Q: What chemical problem does this site on bacterial thioredoxin pose for a nanobody?

A: Much of it is loop, around the redox-active cysteine motif. A binder has to cover an exposed tryptophan and nearby nonpolar side chains while satisfying backbone groups, an acidic residue and polar neighbours. All structures and binding effects here are computed, not measured.

Q: These are the sequences, each numbered sequentially rather than by an antibody scheme.

Target: MSANVTDVTDATFDTQVLKSDVPVLVDFWAEWCGPCKALAPHVHAVADEHAGKLKVVKLDIQTNQRSAMGNRVSSIPTLIVFKGGREVARQTGAAGGLQAIRRLVSSHV

Starting nanobody: EVQLVESGGGLVQTGDSLRLSCAASGSVTTIDVSAWFRQAPGKQRELVARVNKDGGTKYADFAKVRFTISRDTAKQTVYLQMSSLRPEDTAVYYCAVLQRLRLYWGQGTQVTVSS

Folding the sequences together gives this model.
Amino acid sequence: MSANVTDVTDATFDTQVLKSDVPVLVDFWAEWCGPCKALAPHVHAVADEHAGKLKVVKLDIQTNQRSAMGNRVSSIPTLIVFKGGREVARQTGAAGGLQAIRRLVSSHV
Amino acid sequence: EVQLVESGGGLVQTGDSLRLSCAASGSVTTIDVSAWFRQAPGKQRELVARVNKDGGTKYADFAKVRFTISRDTAKQTVYLQMSSLRPEDTAVYYCAVLQRLRLYWGQGTQVTVSS
Repeated sequence: MSANVTDVTDATFDTQVLKSDVPVLVDFWAEWCGPCKALAPHVHAVADEHAGKLKVVKLDIQTNQRSAMGNRVSSIPTLIVFKGGREVARQTGAAGGLQAIRRLVSSHV
Repeated sequence: EVQLVESGGGLVQTGDSLRLSCAASGSVTTIDVSAWFRQAPGKQRELVARVNKDGGTKYADFAKVRFTISRDTAKQTVYLQMSSLRPEDTAVYYCAVLQRLRLYWGQGTQVTVSS
């Protein structure tokens, strides 16, 4: 378990994501989603690369459907960058691996 | 789009059995995972059971002995057979399917177990 990627829930989304003092990358995933699991090492790598400058969290859409619906997430994996309480970038799918995630966050950190 | 309709819920007594059904329609091609979840008042939604397209299953600990998930691929229907029901099984039960990386949910069916 990486100390730089933590779980969030419907109960903690507001405080951990929307009210965060730093940009937040949210990994919307599900345990039985193969591509989601394949993407996870890349998400951890980005979290480690930006420790202190970017908060990285994951949200299980099976059990946290309020946050998933509220952010219009119906496909997984989906990665969303939040800054100042607002979505500033989004990637649907796992295409492009680590470099795609690096690009997704680069202009916001 | 895939539509899911749950049925079979209701008010029952402790010790009763129920069979929940979830019919899938619309743009159904090959469903990768079918699952049942439940959500009791004030609690987070939790997995009850799932079945993969290859027939592999997983059950939550509370469900392993008393509940059985199955599916009829010809009818595009997934079932949850619930036996020996207890008041703590009271919840809205939701069907979910994963198809082409998209997660679809039904609207839920209420199961209420009185003591």

How do they meet?

A: The binder's CDR3 runs along the target's Ser74 to Ile76, CDR1 and CDR2 face Glu31 and Trp32, and the framework meets Gln62 to Gln65. Each candidate is compared with the template, the best design so far.

Q: Should R50L be considered a gain-of-binding variant?

A: No, it is predicted to lose binding. The binder's Arg50, in CDR2, forms a salt bridge with the target's Glu31 and rests against Trp32. Leucine is shorter and cannot pair with a carboxylate. The candidate has no reliable pose, so any explanation is an inference.

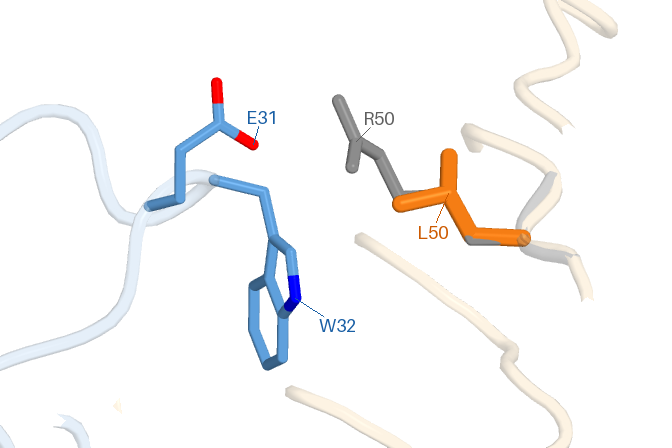
R50L laid onto the template's pose near Glu31 and Trp32, with the old side chain gray, the new one orange and target residues blue. The close-ups each come from a single predicted structure, whose polar contacts are dashed; the text goes by what most predictions agree on, which may be fewer bonds.

Q: After R102S, how well does this binder bind?

A: Probably about as well as before. Arg102, in the binder's CDR3, hydrogen-bonds to the target's Ser74. Serine's contacts are uncertain, but the long, charged side chain appears dispensable. The template stays.

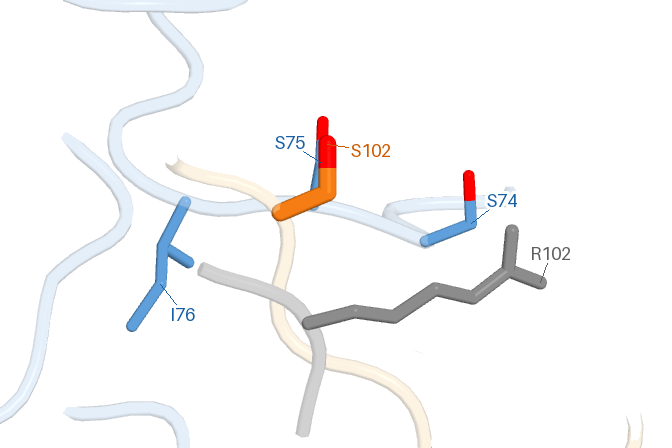
R102S beside the target's Ser74, Ser75 and Ile76.

Q: Suppose I say L101V would impair recognition of the target. True?

A: True, according to the prediction. Leu101 in CDR3 lies against the target's Pro35 and makes a backbone-to-backbone hydrogen bond with Ile76. Valine is shorter and branches next to the backbone, which might disturb either contact, though no dependable pose shows this.

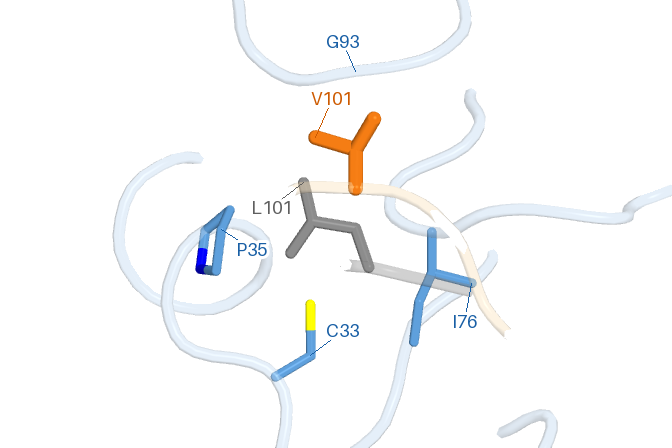
L101V with the target's Cys33, Pro35, Ile76 and Gly93.

Q: What is the outcome of R102L for complex formation?

A: Complex formation is predicted to be disfavoured. Leucine's side chain cannot replace arginine's hydrogen bond to the target's Ser74. Its placement is unresolved, but since serine is tolerated, the trouble may be a greasy group in polar surroundings.

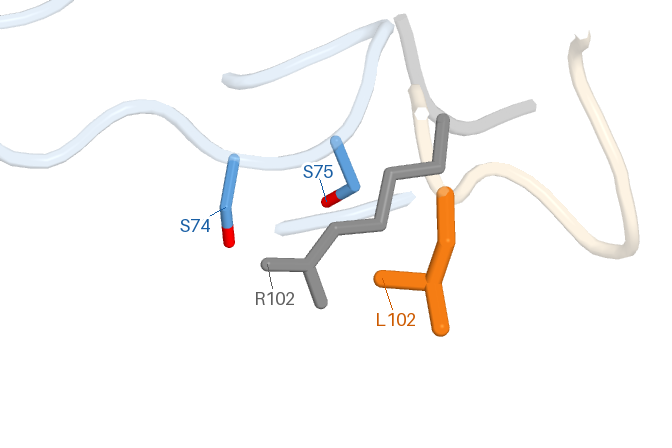
R102L next to the target's Ser74 and Ser75.

Q: Does K58N count as a gain-of-binding variant?

A: No, predicted binding is neutral. The binder's Lys58, in CDR2, only grazes the target's Glu31, so there may be little to lose. Asparagine's position is uncertain, and lysine is kept.

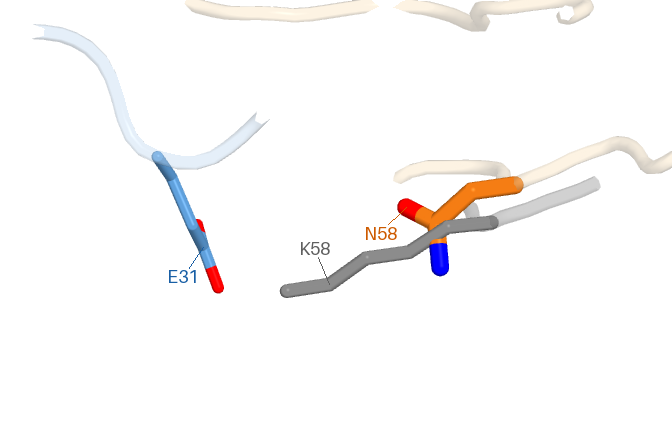
K58N near the target's Glu31.

Q: How well does the binder bind after R50Q?

A: Probably less well than before. Glutamine can hydrogen-bond, but lacks arginine's charge and reach. It may replace neither the pairing with the target's Glu31 nor the contact with Trp32, although the modelled pose is too uncertain to tell.

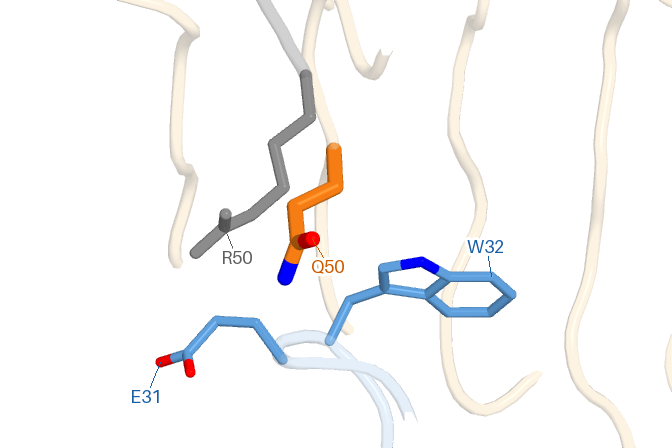
R50Q with the target's Glu31 and Trp32.

Q: L103N would impair recognition. True?

A: True, recognition is expected to suffer. Leu103 in CDR3 nestles against the target's Trp32 and Ile61 while its backbone bonds to that of Ser74. No trustworthy pose emerges for asparagine, but a polar amide is plausibly a poor partner for those nonpolar side chains.

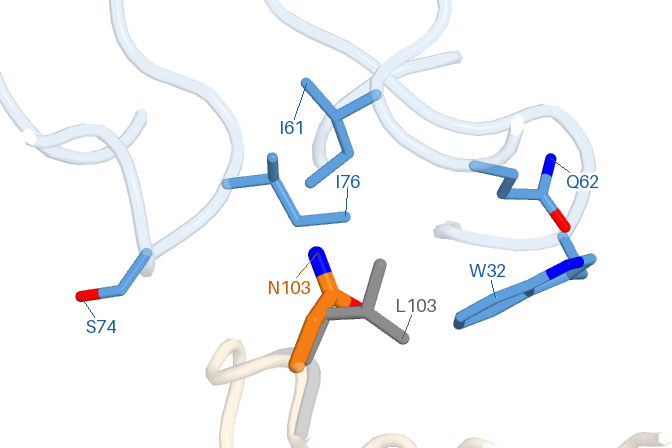
L103N laid onto the template's pose, among the target's Trp32, Ile61, Gln62, Ser74 and Ile76.

Q: What does L101H do to complex formation?

A: It is predicted to disfavour it. A rigid, polar ring replaces the leucine beside the target's Pro35. It may fit awkwardly there or strain the backbone bond to Ile76, but its contacts cannot be assigned.

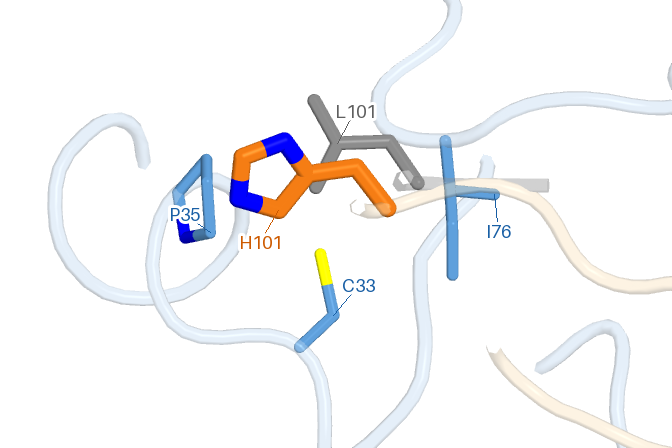
L101H near the target's Cys33, Pro35 and Ile76.

Q: Is R102H a gain-of-binding variant?

A: No, computed binding is about the same, and arginine stays. Whether histidine keeps the hydrogen bond to the target's Ser74 is unclear. Like serine, it is polar, which may be enough here.

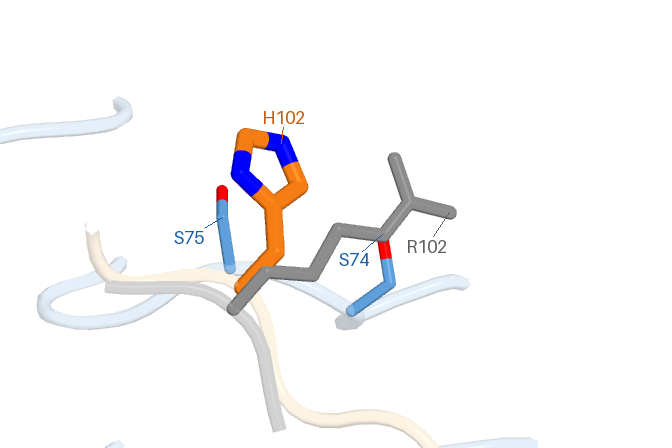
R102H beside the target's Ser74 and Ser75.

Q: After L98Y, how well does the binder bind?

A: Probably better than before. Leu98 in CDR3 touches the target's Trp32 and Ile76. Tyrosine keeps both contacts and reaches Cys33 as well, so its broad ring seems to cover this nonpolar patch more fully. This candidate becomes the template.

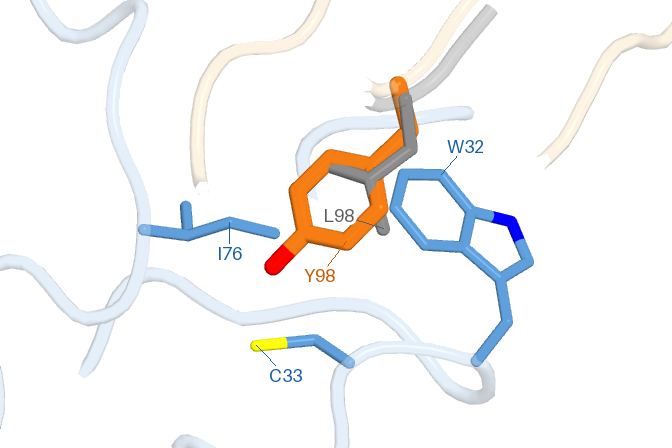
L98Y against the target's Trp32, Cys33 and Ile76.

Q: With Tyr98 in place, R102L would impair recognition. True?

A: True, the prediction is again poorer. In this template Arg102 lies against the target's Ser75 and hydrogen-bonds to it. Leucine yields no clear pose, and presumably still suits the serine-lined surface badly.

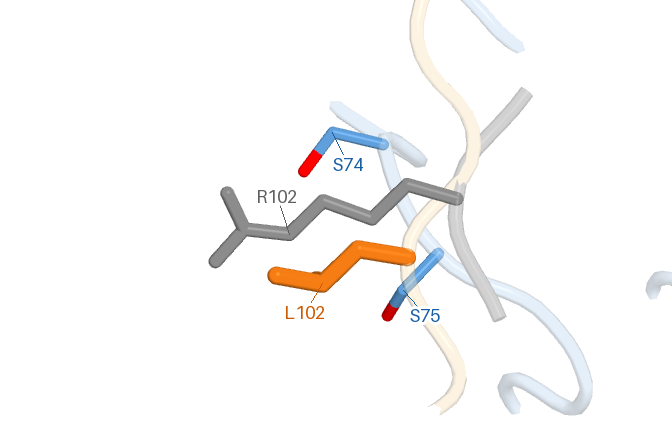
R102L on the Tyr98 template, with the target's Ser74 and Ser75.

Q: How does L101V affect complex formation on this template?

A: It is predicted to be disfavoured here too. Leu101 still meets the target's Pro35 and the backbone of Ile76. Valine cannot be placed with confidence, and Tyr98 apparently does not make up for its shorter, branched shape.

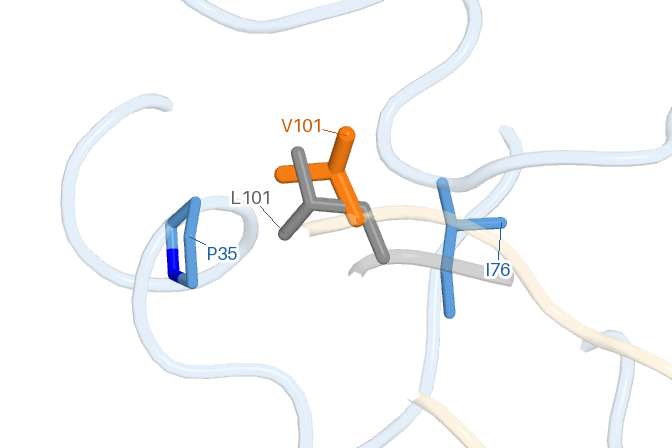
L101V on the Tyr98 template, near the target's Pro35 and Ile76.

Q: Should R102P be considered a gain-of-binding variant?

A: No, it is predicted to lose a great deal of binding. Proline gives up the side-chain bond to the target's Ser75 and restricts the backbone. Both neighbours, binder residues 101 and 103, make backbone bonds to the target, so distorting this stretch is a likely cause, though no firm pose confirms it.

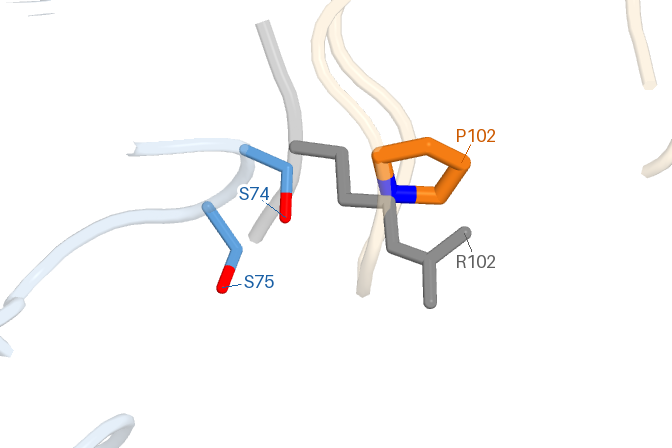
R102P next to the target's Ser74 and Ser75.

Q: How well does the binder bind with R50H?

A: Probably about as well as before. Histidine loses the salt bridge to the target's Glu31 but stays against Trp32. Meanwhile the binder's Tyr98 gains a hydrogen bond to the Ile76 backbone, and Leu103 gains contact with Ser74. These may offset the loss, so the salt bridge does not look essential in this template. Arg50 is retained.

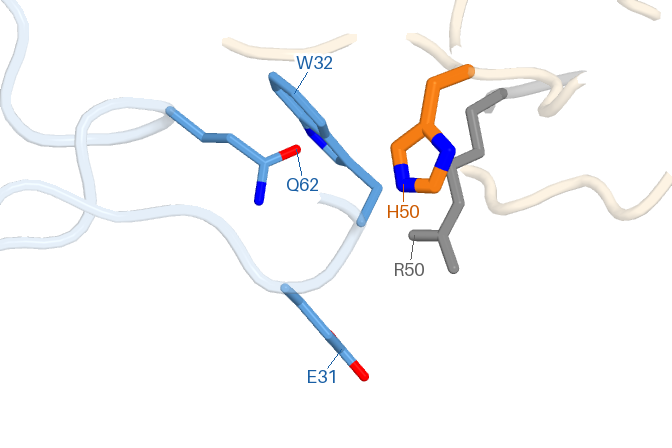
R50H with the target's Glu31, Trp32 and Gln62.

Q: V33M would impair recognition. True?

A: Not true; predicted recognition improves greatly. Both valine and the longer, more flexible methionine at this CDR1 position touch the target's Trp32, but the pose shifts. In the framework, Phe37 gains contact with the target's Gln65, Arg45 with Met69, and Leu47 with Gln62. The binder's Arg50 leaves Trp32, and Lys58 loses a salt bridge it has with Glu31 in the Tyr98 template. The benefit may come from reseating the whole nanobody. Met33 joins Tyr98 in the template.

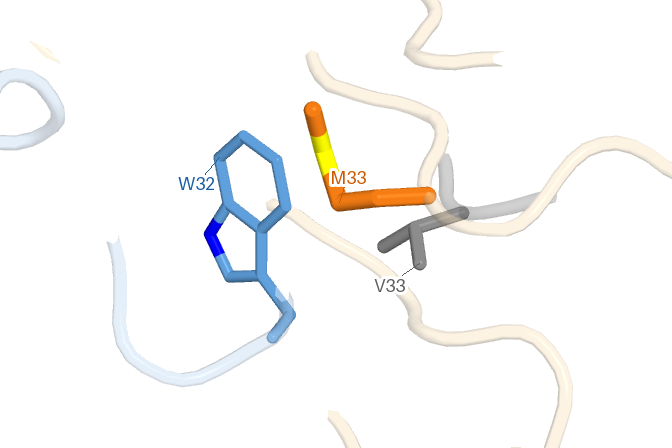
V33M against the target's Trp32.

Q: What does the reversion Y98L do to complex formation?

A: It is predicted to disfavour it strongly. Tyr98 now covers the target's Trp32, Cys33 and Ile76 and hydrogen-bonds to the Ile76 backbone. Leucine has neither the ring nor the hydroxyl, and gives no reliable pose. Met33 therefore appears unable to stand in for the tyrosine.

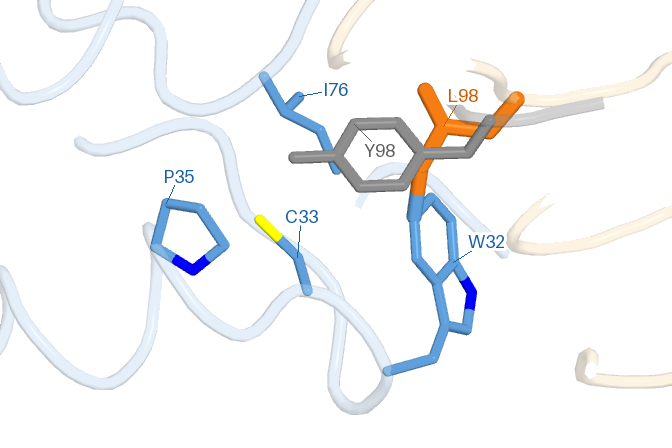
Y98L among the target's Trp32, Cys33, Pro35 and Ile76.

Q: Is L101F a gain-of-binding variant?

A: No, the predicted loss is large. Phenylalanine keeps the contact with the target's Pro35 and the backbone bond to Ile76. However, the framework contacts that came with Met33 disappear, and the binder's Arg50 returns to Trp32. The bulky ring may push the nanobody back toward its earlier seating.

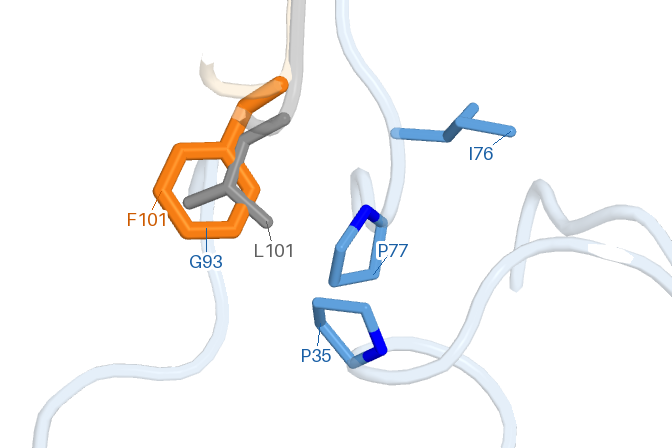
L101F near the target's Pro35, Ile76, Pro77 and Gly93.

Q: After L101E, how well does the binder bind?

A: Probably far better than before. Glutamate touches the target's Pro35 and keeps the backbone bond to Ile76, just as leucine does, so the contacts do not explain the gain. Perhaps its slender stem fits beside the proline while its charged tip stays in water. It enters the template.

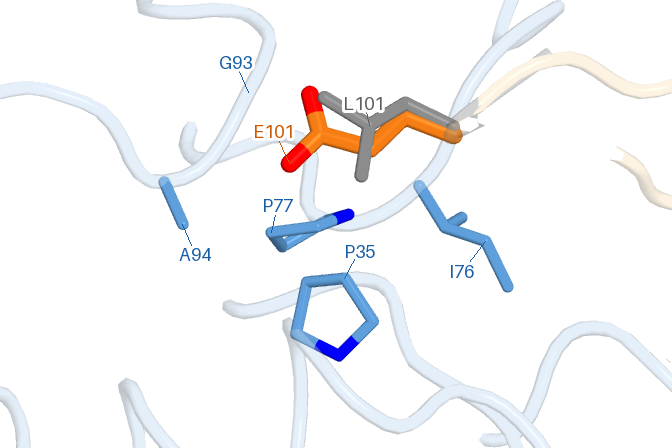
L101E near the target's Pro35, Ile76, Pro77, Gly93 and Ala94.

Q: Which design is best overall?

A: The one carrying V33M/L98Y/L101E. It is predicted to bind far better than the starting nanobody, and its interface is modelled with confidence.

Final nanobody: EVQLVESGGGLVQTGDSLRLSCAASGSVTTIDMSAWFRQAPGKQRELVARVNKDGGTKYADFAKVRFTISRDTAKQTVYLQMSSLRPEDTAVYYCAVYQRERLYWGQGTQVTVSS

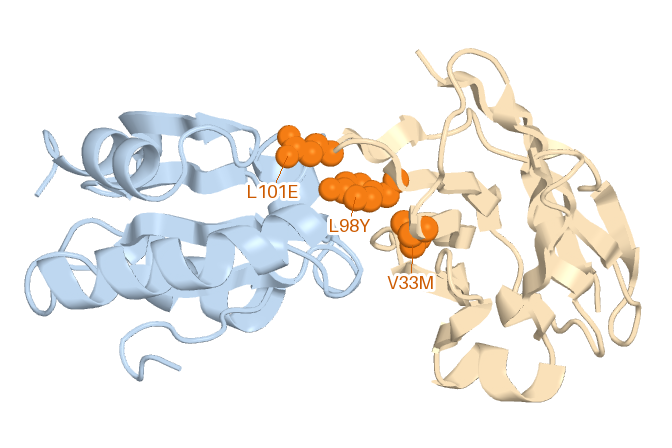
The whole final complex, with the target pale blue, the binder pale orange and the side chains that differ from the start as orange spheres.

Q: What does this target want from a binder?

A: The predictions favour surrounding the target's Trp32, here with the binder's Met33, Asn52, Tyr98 and Leu103. Position 98 does better with tyrosine, which also reaches Cys33 and bonds to the Ile76 backbone. Position 33 prefers methionine to valine, and position 103 nonpolar leucine to asparagine.

They also favour a CDR3 backbone that pairs with the target's Ile76 and Ser74 through positions 101 and 103. Glutamate is the best residue tried at 101, where valine, histidine and phenylalanine all fall short of leucine. Position 102 accepts polar arginine, serine or histidine, but leucine and especially proline are best avoided.

At position 50, arginine pairs with the target's Glu31; histidine is tolerated alongside Tyr98, while leucine and glutamine do worse in the starting design. Finally, the favoured pose rests the framework's Phe37, Gln44, Arg45 and Leu47 on the target's Gln65, Arg66, Met69 and Gln62, so avoid substitutions that keep their local contacts but unseat that surface.